Interviewer: This site mixes exposed hydrophobic side chains with charged groups and loop backbone, so a binder must cover the former without stranding the latter. The target is the putative tyrosine-protein phosphatase OCA1, from Dikarya.

Its sequence is: MDVQVDREAKKLTKITRPPALRIIPPLNFCPVEKQLYRSGQPSIINQSFLQDLHLKTILWLASEEPQEDFLDYCSMNNINIEFVGMINDYNYSNVNPWDSLSETTIKKALELICNKENYPLLVCCGMGRHRTGAVIGCLRRLQGWNLASVSEEYRRFTGARGGRILVELLIESFDINTIEADPEKLPDWLKE

The starting design, a helical minibinder, is: MDERIREVARENARILAEEGASEEDIAVHKEQYRLYFPGPEGDALVDELFSAVLSYWREFLARR

Predicted complex (target, then binder):
């Protein structure tokens, strides 16, 4: 439809364009808790889907920065992006085969998740598998889940290649007692 | 094929290729998408979308 037809086509395009084409989730998207979500890296193609979540914060665990047009979208919609995946932790360099996944990264991510002022909150990395899975796995330990349930959830999102033993060991060994959170700011589902 | 579907497929394929996803991984993500597009029309849309995803993904892998 051209521009003159655009006035009539605006009406017709509005009618004939199915809503489903606008609503595309990020890869590996799933709810975690009330107003807490996880996924692979979002981009501008997910704009309409993300709009319906009313996000206040995106916890960005990937080391690569978002695309410029996605940054513009976040800015226009007052969505804070917390770039936790770029935190350098010198203590991890000797024994951390997963590169940028560190105790410091997990601690910071969990402390952001433990603050209801950041909600609604999306946690993401490249594919939403290992970095996202480590953070959510440690969250489930904070919630008191048994390790079998934590491992099962982690593996659900890792795709055909399956889980990574070193990530599962990190989840199991992470010292959840290092998490510092304001009890008055805890999300309701975490106050237990 | 719809221009929007092509745009979405290309971006998803780019991410999948850069992150080293396998063809089996892509099939898993296809099934996740079905939750958001219910019914026979939704299934057809997801099938069309992910057929294009696979095509672009193979193209991205070929370009190293």
């Amino acid at each position: 439809m051209d521009v003159q037809v655009d006035r009539e086509a605006k009406k017709l395009t509005k009618i004939t364009r199915p809503p489903a084409l606008r609503i595309i989730p990020p890869l590996n998207f799933c709810p975690v808790e009330k107003q807490l979500y996880r996924s692979g890296q979002p981009s501008i193609i997910n704009q309409s889907f993300l709009q319906d979540l009313h996000l206040k914060t995106i916890l960005w665990l990937a080391s690569e920065e978002p695309q410029e047009d996605f940054l513009d979208y976040c800015s226009m919609n007052n969505i804070n992006i917390e770039f936790v995946g770029m935190i350098n932790d010198y203590n991890y360099s000797n024994v951390n085969p997963w590169d940028s996944l560190s105790e410091t990264t997990i601690k910071k991510a969990l402390e952001l998740i433990c603050n209801k002022e950041n909600y609604p909150l999306l946690v993401c990395c490249g594919m939403g598998r290992h970095r996202t899975g480590a953070v959510i796995g440690c969250l489930r330990r904070l919630q008191g889940w048994n390790l079998a349930s934590v491992s099962e959830e982690y593996r659900r999102f890792t795709g055909a290649r399956g889980g990574r033993i070193l990530v599962e060991l990190l989840i199991e060994s992470f010292d959840i007692n290092t998490i510092e959170a304001d009890p008055e700011k805890l999300p309701d589902w975490l106050k237990e | 094929m719809d221009e929007r579907i092509r745009e979405v497929a290309r971006e998803n394929a780019r991410i999948l290729a850069e992150e080293g996803a396998s063809e089996e991984d892509i099939a898993v993500h296809k099934e996740q998408y079905r939750l958001y597009f219910p019914g026979p029309e939704g299934d057809a849309l997801v099938d069309e979308l992910f057929s294009a995803v696979l095509s672009y993904w193979r193209e991205f892998l070929a370009r190293r």

What is our evidence?

Designer: Every structure and outcome here is computed, and no binding has been measured. Each trial is compared with the baseline, the best design up to that point.

Interviewer: What happens with tyrosine in place of the binder's Phe37?

Designer: Predicted binding is stronger. In this loop, phenylalanine lies against target Ala20. Tyrosine meets target Leu21 and Ile23 and hydrogen-bonds to the Ile23 backbone, so its hydroxyl probably adds a polar anchor. It enters the baseline.

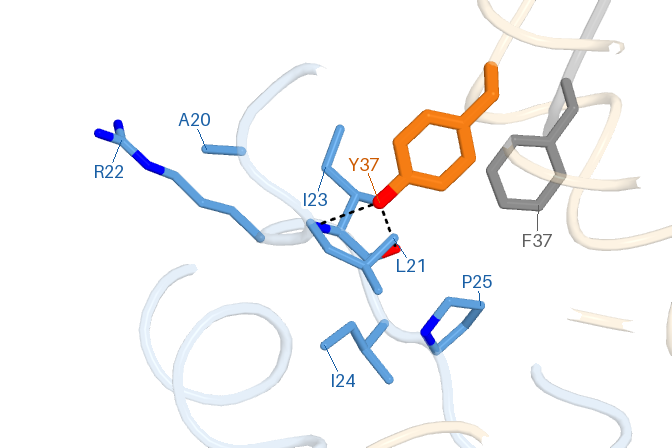
Tyrosine in place of Phe37 near target Ala20, Leu21 and Ile23, with the old side chain gray, the new one orange and target residues blue. In every panel, a dashed line is a polar contact in that particular model; the description keeps to bonds found in a majority of the models.

Interviewer: And tryptophan in place of Tyr36, on helix 2?

Designer: Predicted binding is much weaker. The larger ring keeps target Pro25 and Phe49 and trades Ile23 for Phe29, while binder Val8 and Tyr37 lose target Leu21. It may unsettle its neighbours in this design, and it is dropped.

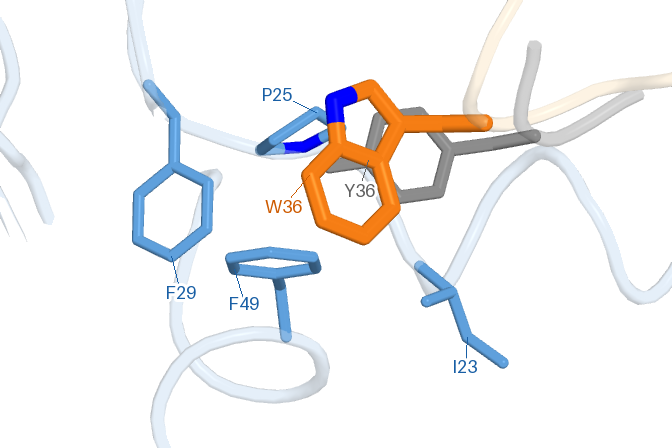
Tryptophan in place of Tyr36, with target Ile23, Pro25, Phe29 and Phe49.

Interviewer: What about tryptophan in place of Asn12, with phenylalanine in place of Tyr37?

Designer: The pair is expected to hurt badly, and is discarded. No reliable pose emerges, so there are no new contacts to read. Asn12, on helix 1, only grazes target Leu27 and Ile45. Tryptophan may be too bulky there, but the Tyr37 hydroxyl disappears too.

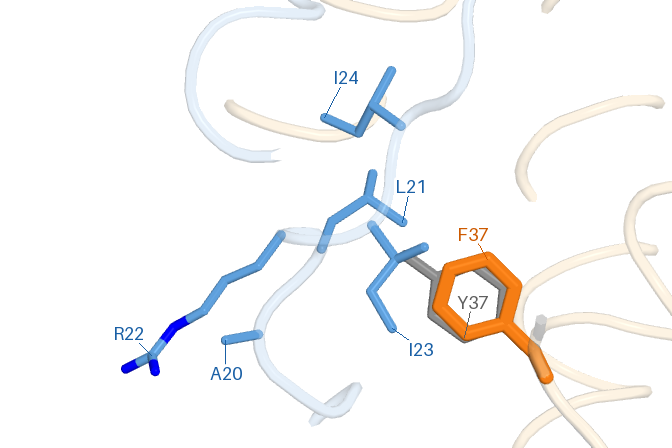
Phenylalanine in place of Tyr37, laid onto the earlier pose, near target Leu21 and Ile23.

Interviewer: Methionine in place of Arg14, on helix 1?

Designer: That is expected to reduce affinity, so arginine stays. It hydrogen-bonds to target Gln67, whereas methionine finds no lasting partner, and binder Glu11 loses packing against target Ser43. This position seems to need a polar tip.

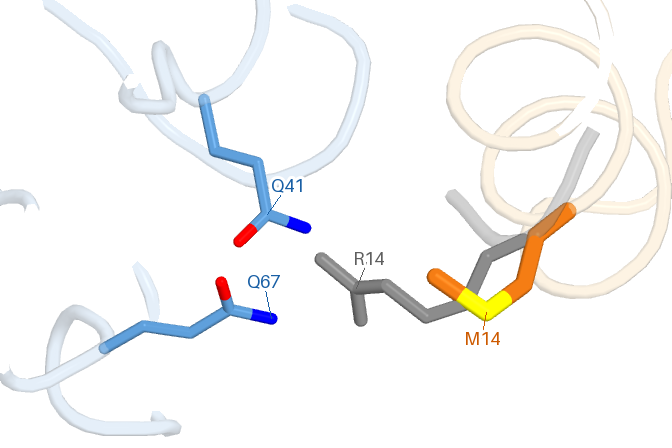
Methionine in place of Arg14, with target Gln41 and Gln67.

Interviewer: And glutamine in place of Arg14, plus threonine in place of Glu41?

Designer: Predicted binding is sharply reduced, and neither is kept. The binder's placement becomes uncertain. Glu41, on helix 3, has no steady target contact to lose, which casts suspicion on removing Arg14 and its bond to target Gln67, though the effects cannot be separated.

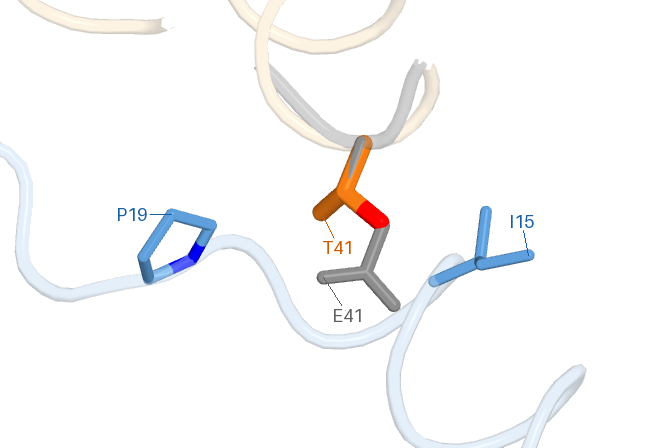
Threonine in place of Glu41, laid onto the earlier pose, with target Ile15 and Pro19.

Interviewer: How do threonine in place of Val8 and methionine in place of Leu16 fare?

Designer: Predicted binding is essentially unchanged, so the baseline stands. On helix 1, threonine keeps target Ile24 but loses Leu21, and methionine covers target Leu27 and Met127 as leucine does. The pose shifts, and gains and losses elsewhere may cancel.

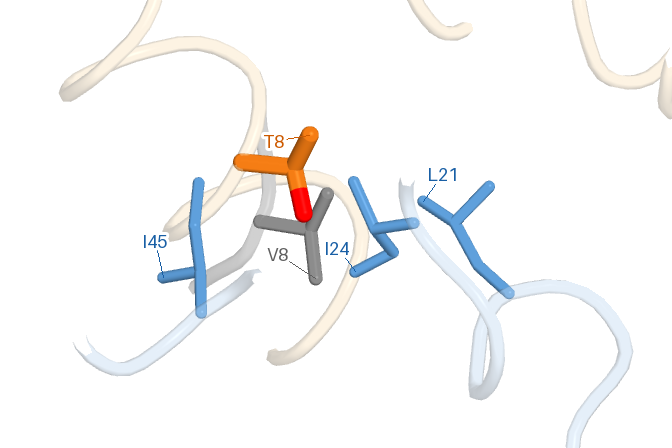
Threonine in place of Val8, with target Leu21, Ile24 and Ile45.

Interviewer: Asparagine in place of Glu24, with glutamine in place of Leu45?

Designer: These are expected to hurt, and are left out. Binder position 24 only brushes target Ala160 either way. Leu45, on helix 3, rests against target Pro19 and Leu21, while glutamine merely skims that stretch. A polar amide probably suits this greasy surface poorly.

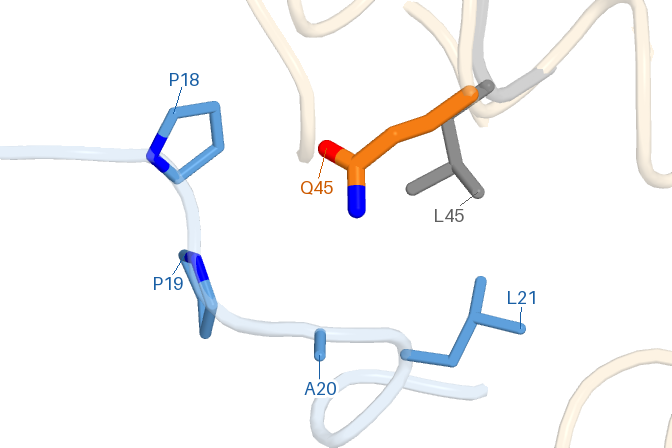
Glutamine in place of Leu45, with target Pro18, Pro19, Ala20 and Leu21.

Interviewer: What of phenylalanine in place of Arg4 and arginine in place of Glu18?

Designer: Together they are expected to enhance affinity, and both join the baseline. On helix 1, position 4 moves from target Leu21 to Arg22 and Ile24. Glu18 sits near the like charge of target Glu64, whereas arginine forms salt bridges with Glu64 and Asp89 and a hydrogen bond to Ser63. Relieving that repulsion plausibly helps, but the pose shifts and neither replacement is tested alone.

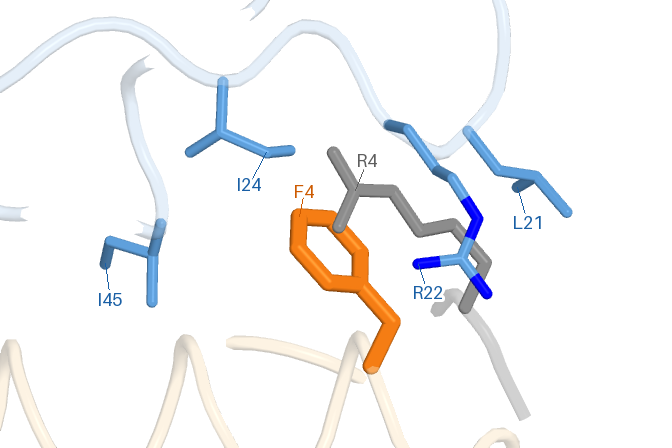
Phenylalanine in place of Arg4, with target Leu21, Arg22, Ile24 and Ile45.

Interviewer: Then tyrosine in place of Phe4, with alanine in place of Arg14?

Designer: Predicted binding is far weaker, and the baseline holds. Tyrosine keeps target Arg22 but loses Ile24. Arg14 now forms a salt bridge with target Glu64, which alanine cannot replace. Both losses may matter, and the second echoes the earlier trials at position 14.

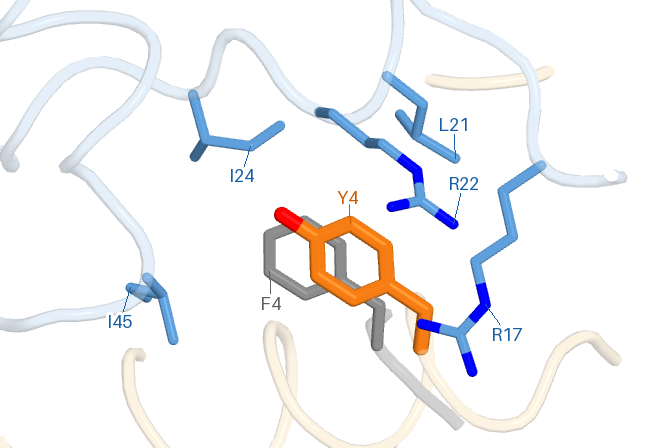
Tyrosine in place of Phe4, with target Arg22 and Ile24.

Interviewer: Leucine in place of Asn12, and phenylalanine in place of Leu45?

Designer: Predicted binding is improved, and both are carried forward. Leucine keeps target Leu27 and adds Ile45, while phenylalanine keeps target Leu21 and adds Ile24. Fuller coverage of hydrophobic surface is the likely reason, though the credit cannot be divided.

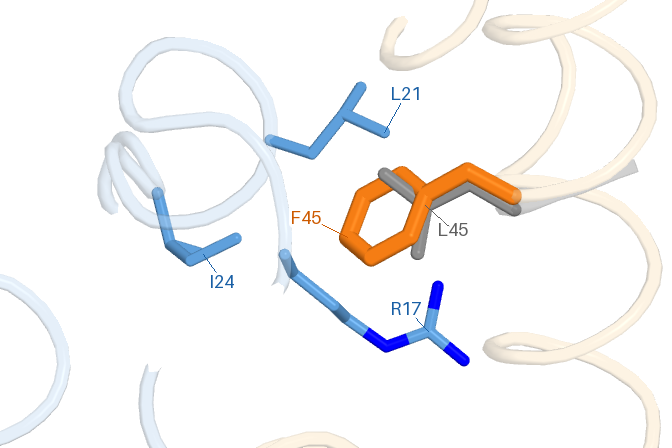
Phenylalanine in place of Leu45, with target Arg17, Leu21 and Ile24.

Interviewer: What about valine in place of Glu24 and tryptophan in place of Asp25?

Designer: Predicted binding is about the same, so neither is adopted. On helix 2, valine gives up a faint contact with target Ala160. Asp25 forms a salt bridge with target Arg129 and a hydrogen bond to the Ala160 backbone. Tryptophan instead lies against target Asn28 and Met127 and bonds to the Phe157 backbone, perhaps an even exchange.

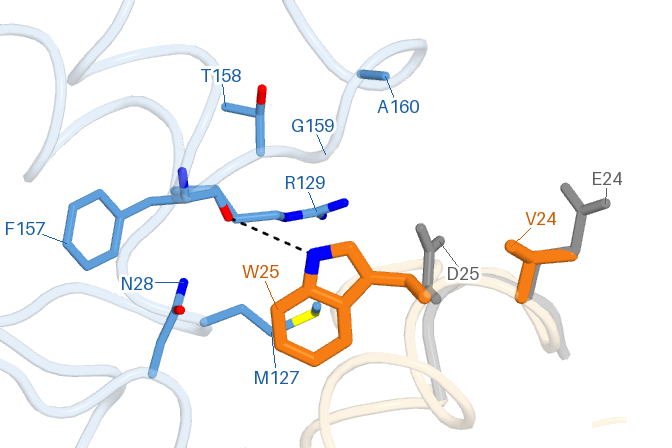
Valine in place of Glu24 and tryptophan in place of Asp25, with target Asn28, Met127, Arg129, Phe157 and Ala160.

Interviewer: Methionine in place of Leu16, with tyrosine in place of Arg18?

Designer: The baseline stays, since predicted binding hardly moves. Methionine again preserves the contacts with target Leu27 and Met127. Tyrosine still lies against target Glu64 but has no salt bridge, suggesting that avoiding a negative charge at position 18 matters more than supplying a positive one.

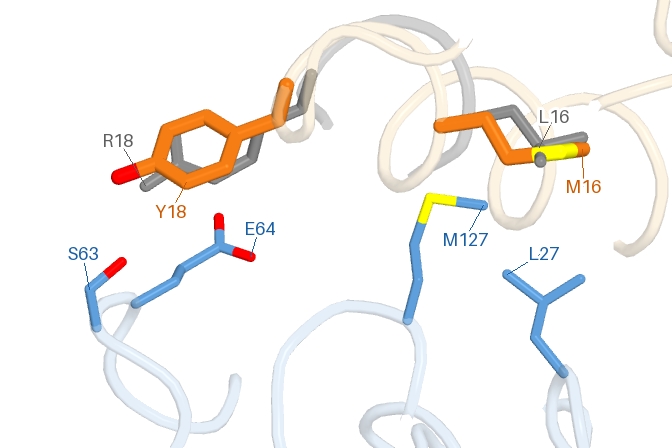
Methionine in place of Leu16 and tyrosine in place of Arg18, with target Leu27, Glu64 and Met127.

Interviewer: And leucine in place of Glu24, with tryptophan in place of Tyr36?

Designer: They are expected neither to help nor to hurt, and are not kept. Leucine settles more firmly against target Ala160. Tyr36 now meets only target Pro25, and tryptophan adds Phe29 and Phe49, yet the extra contacts bring no evident gain.

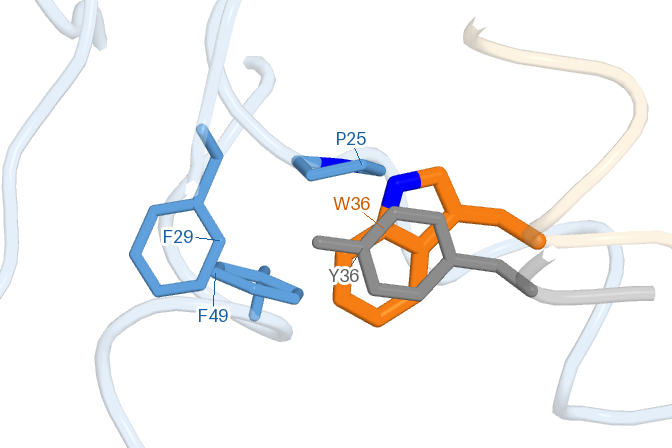
Tryptophan in place of Tyr36, with target Pro25, Phe29 and Phe49.

Interviewer: What does tryptophan in place of Tyr36 do alone on this baseline?

Designer: Predicted binding is again about level, so tyrosine remains. The ring adds the same target phenylalanines, and binder Tyr33 bonds to the target's Leu27 backbone. This replacement is very costly on the earlier baseline, so its effect evidently depends on the surrounding design. Tyr36 no longer has a contact with target Ile23 to lose, which may contribute.

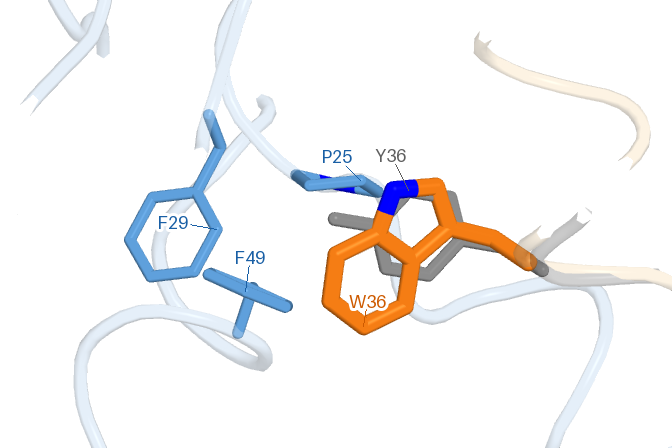
Tryptophan in place of Tyr36, beside target Pro25, Phe29 and Phe49.

Interviewer: Phenylalanine in place of Val28, on helix 2?

Designer: It leaves predicted binding essentially unchanged and is not adopted. Valine grazes target Ala160, while the ring reaches Gly159. Glycine has no side chain, so there may be little to bury.

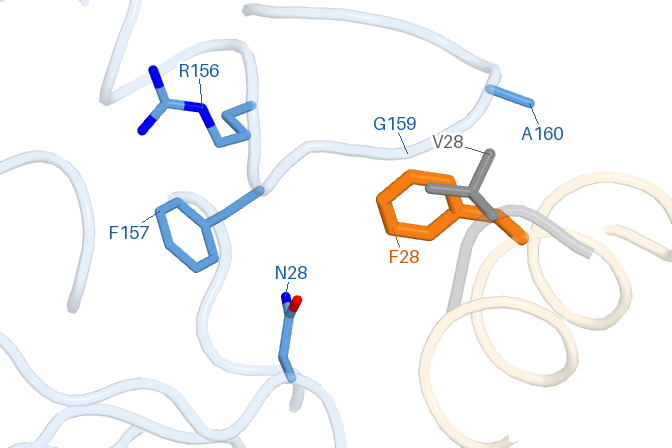
Phenylalanine in place of Val28, with target Gly159 and Ala160.

Interviewer: And threonine in place of Phe4, with valine in place of Phe45?

Designer: Predicted binding is much the same, and the baseline is retained. Both smaller side chains lose target Ile24 and only brush Leu21. Meanwhile binder Ile5 and Val8 pick up target Leu21, and binder Tyr33 picks up Ile24, so neighbours may compensate.

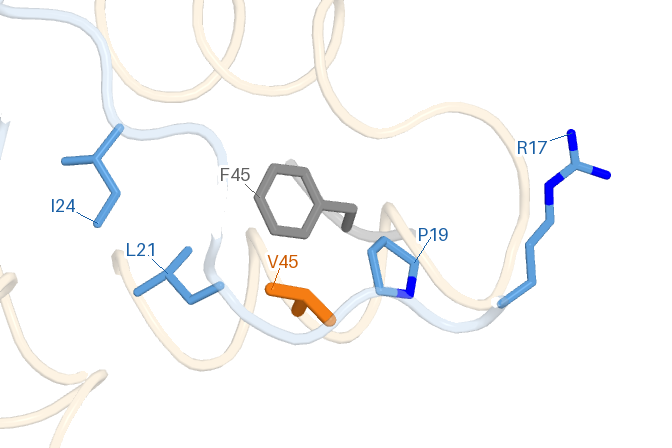
Valine in place of Phe45, with target Pro19, Leu21 and Ile24.

Interviewer: Which design comes out best?

Designer: The one carrying Phe4, Leu12, Arg18, Tyr37 and Phe45. Its predicted binding is far stronger than the starting design's, and its interface is modelled with confidence.

Its sequence is: MDEFIREVARELARILAREGASEEDIAVHKEQYRLYYPGPEGDAFVDELFSAVLSYWREFLARR

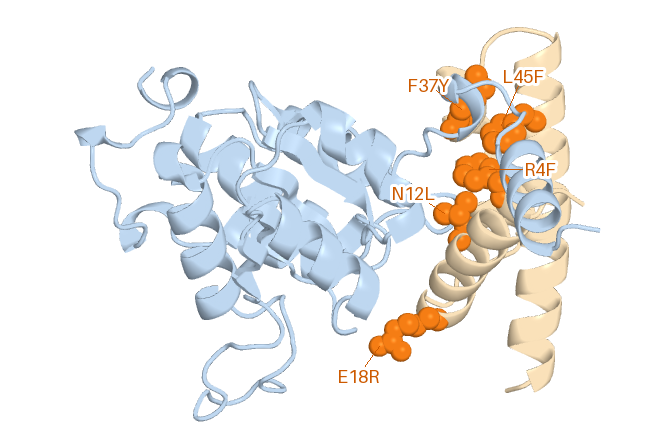
The final complex, with the target pale blue, the binder pale orange and side chains that differ from the start as orange spheres.

Interviewer: What does this target want from a binder?

Designer: The predictions favor hydrophobic cover for target Leu21, Ile24, Leu27, Ile45 and Met127. Binder Phe4, Val8, Leu12, Ile15, Leu16 and Phe45 supply it, although the rings at 4 and 45 appear dispensable. Binder Tyr33 and Tyr37 combine packing with hydrogen bonds to the target's backbone at Pro25 and Ile23.

Near target Glu64, the predictions favor arginine at binder position 14, and arginine or tyrosine at 18. Opposite target Arg129, binder Asp25 makes a salt bridge, though tryptophan is tolerated.

They argue against losing Arg14 and, less certainly because the replacements come in pairs, against an acid at 18, glutamine at 45 or tryptophan at 12. Extra bulk at binder positions 28 and 36 brings no predicted gain, and at 36 it can be costly.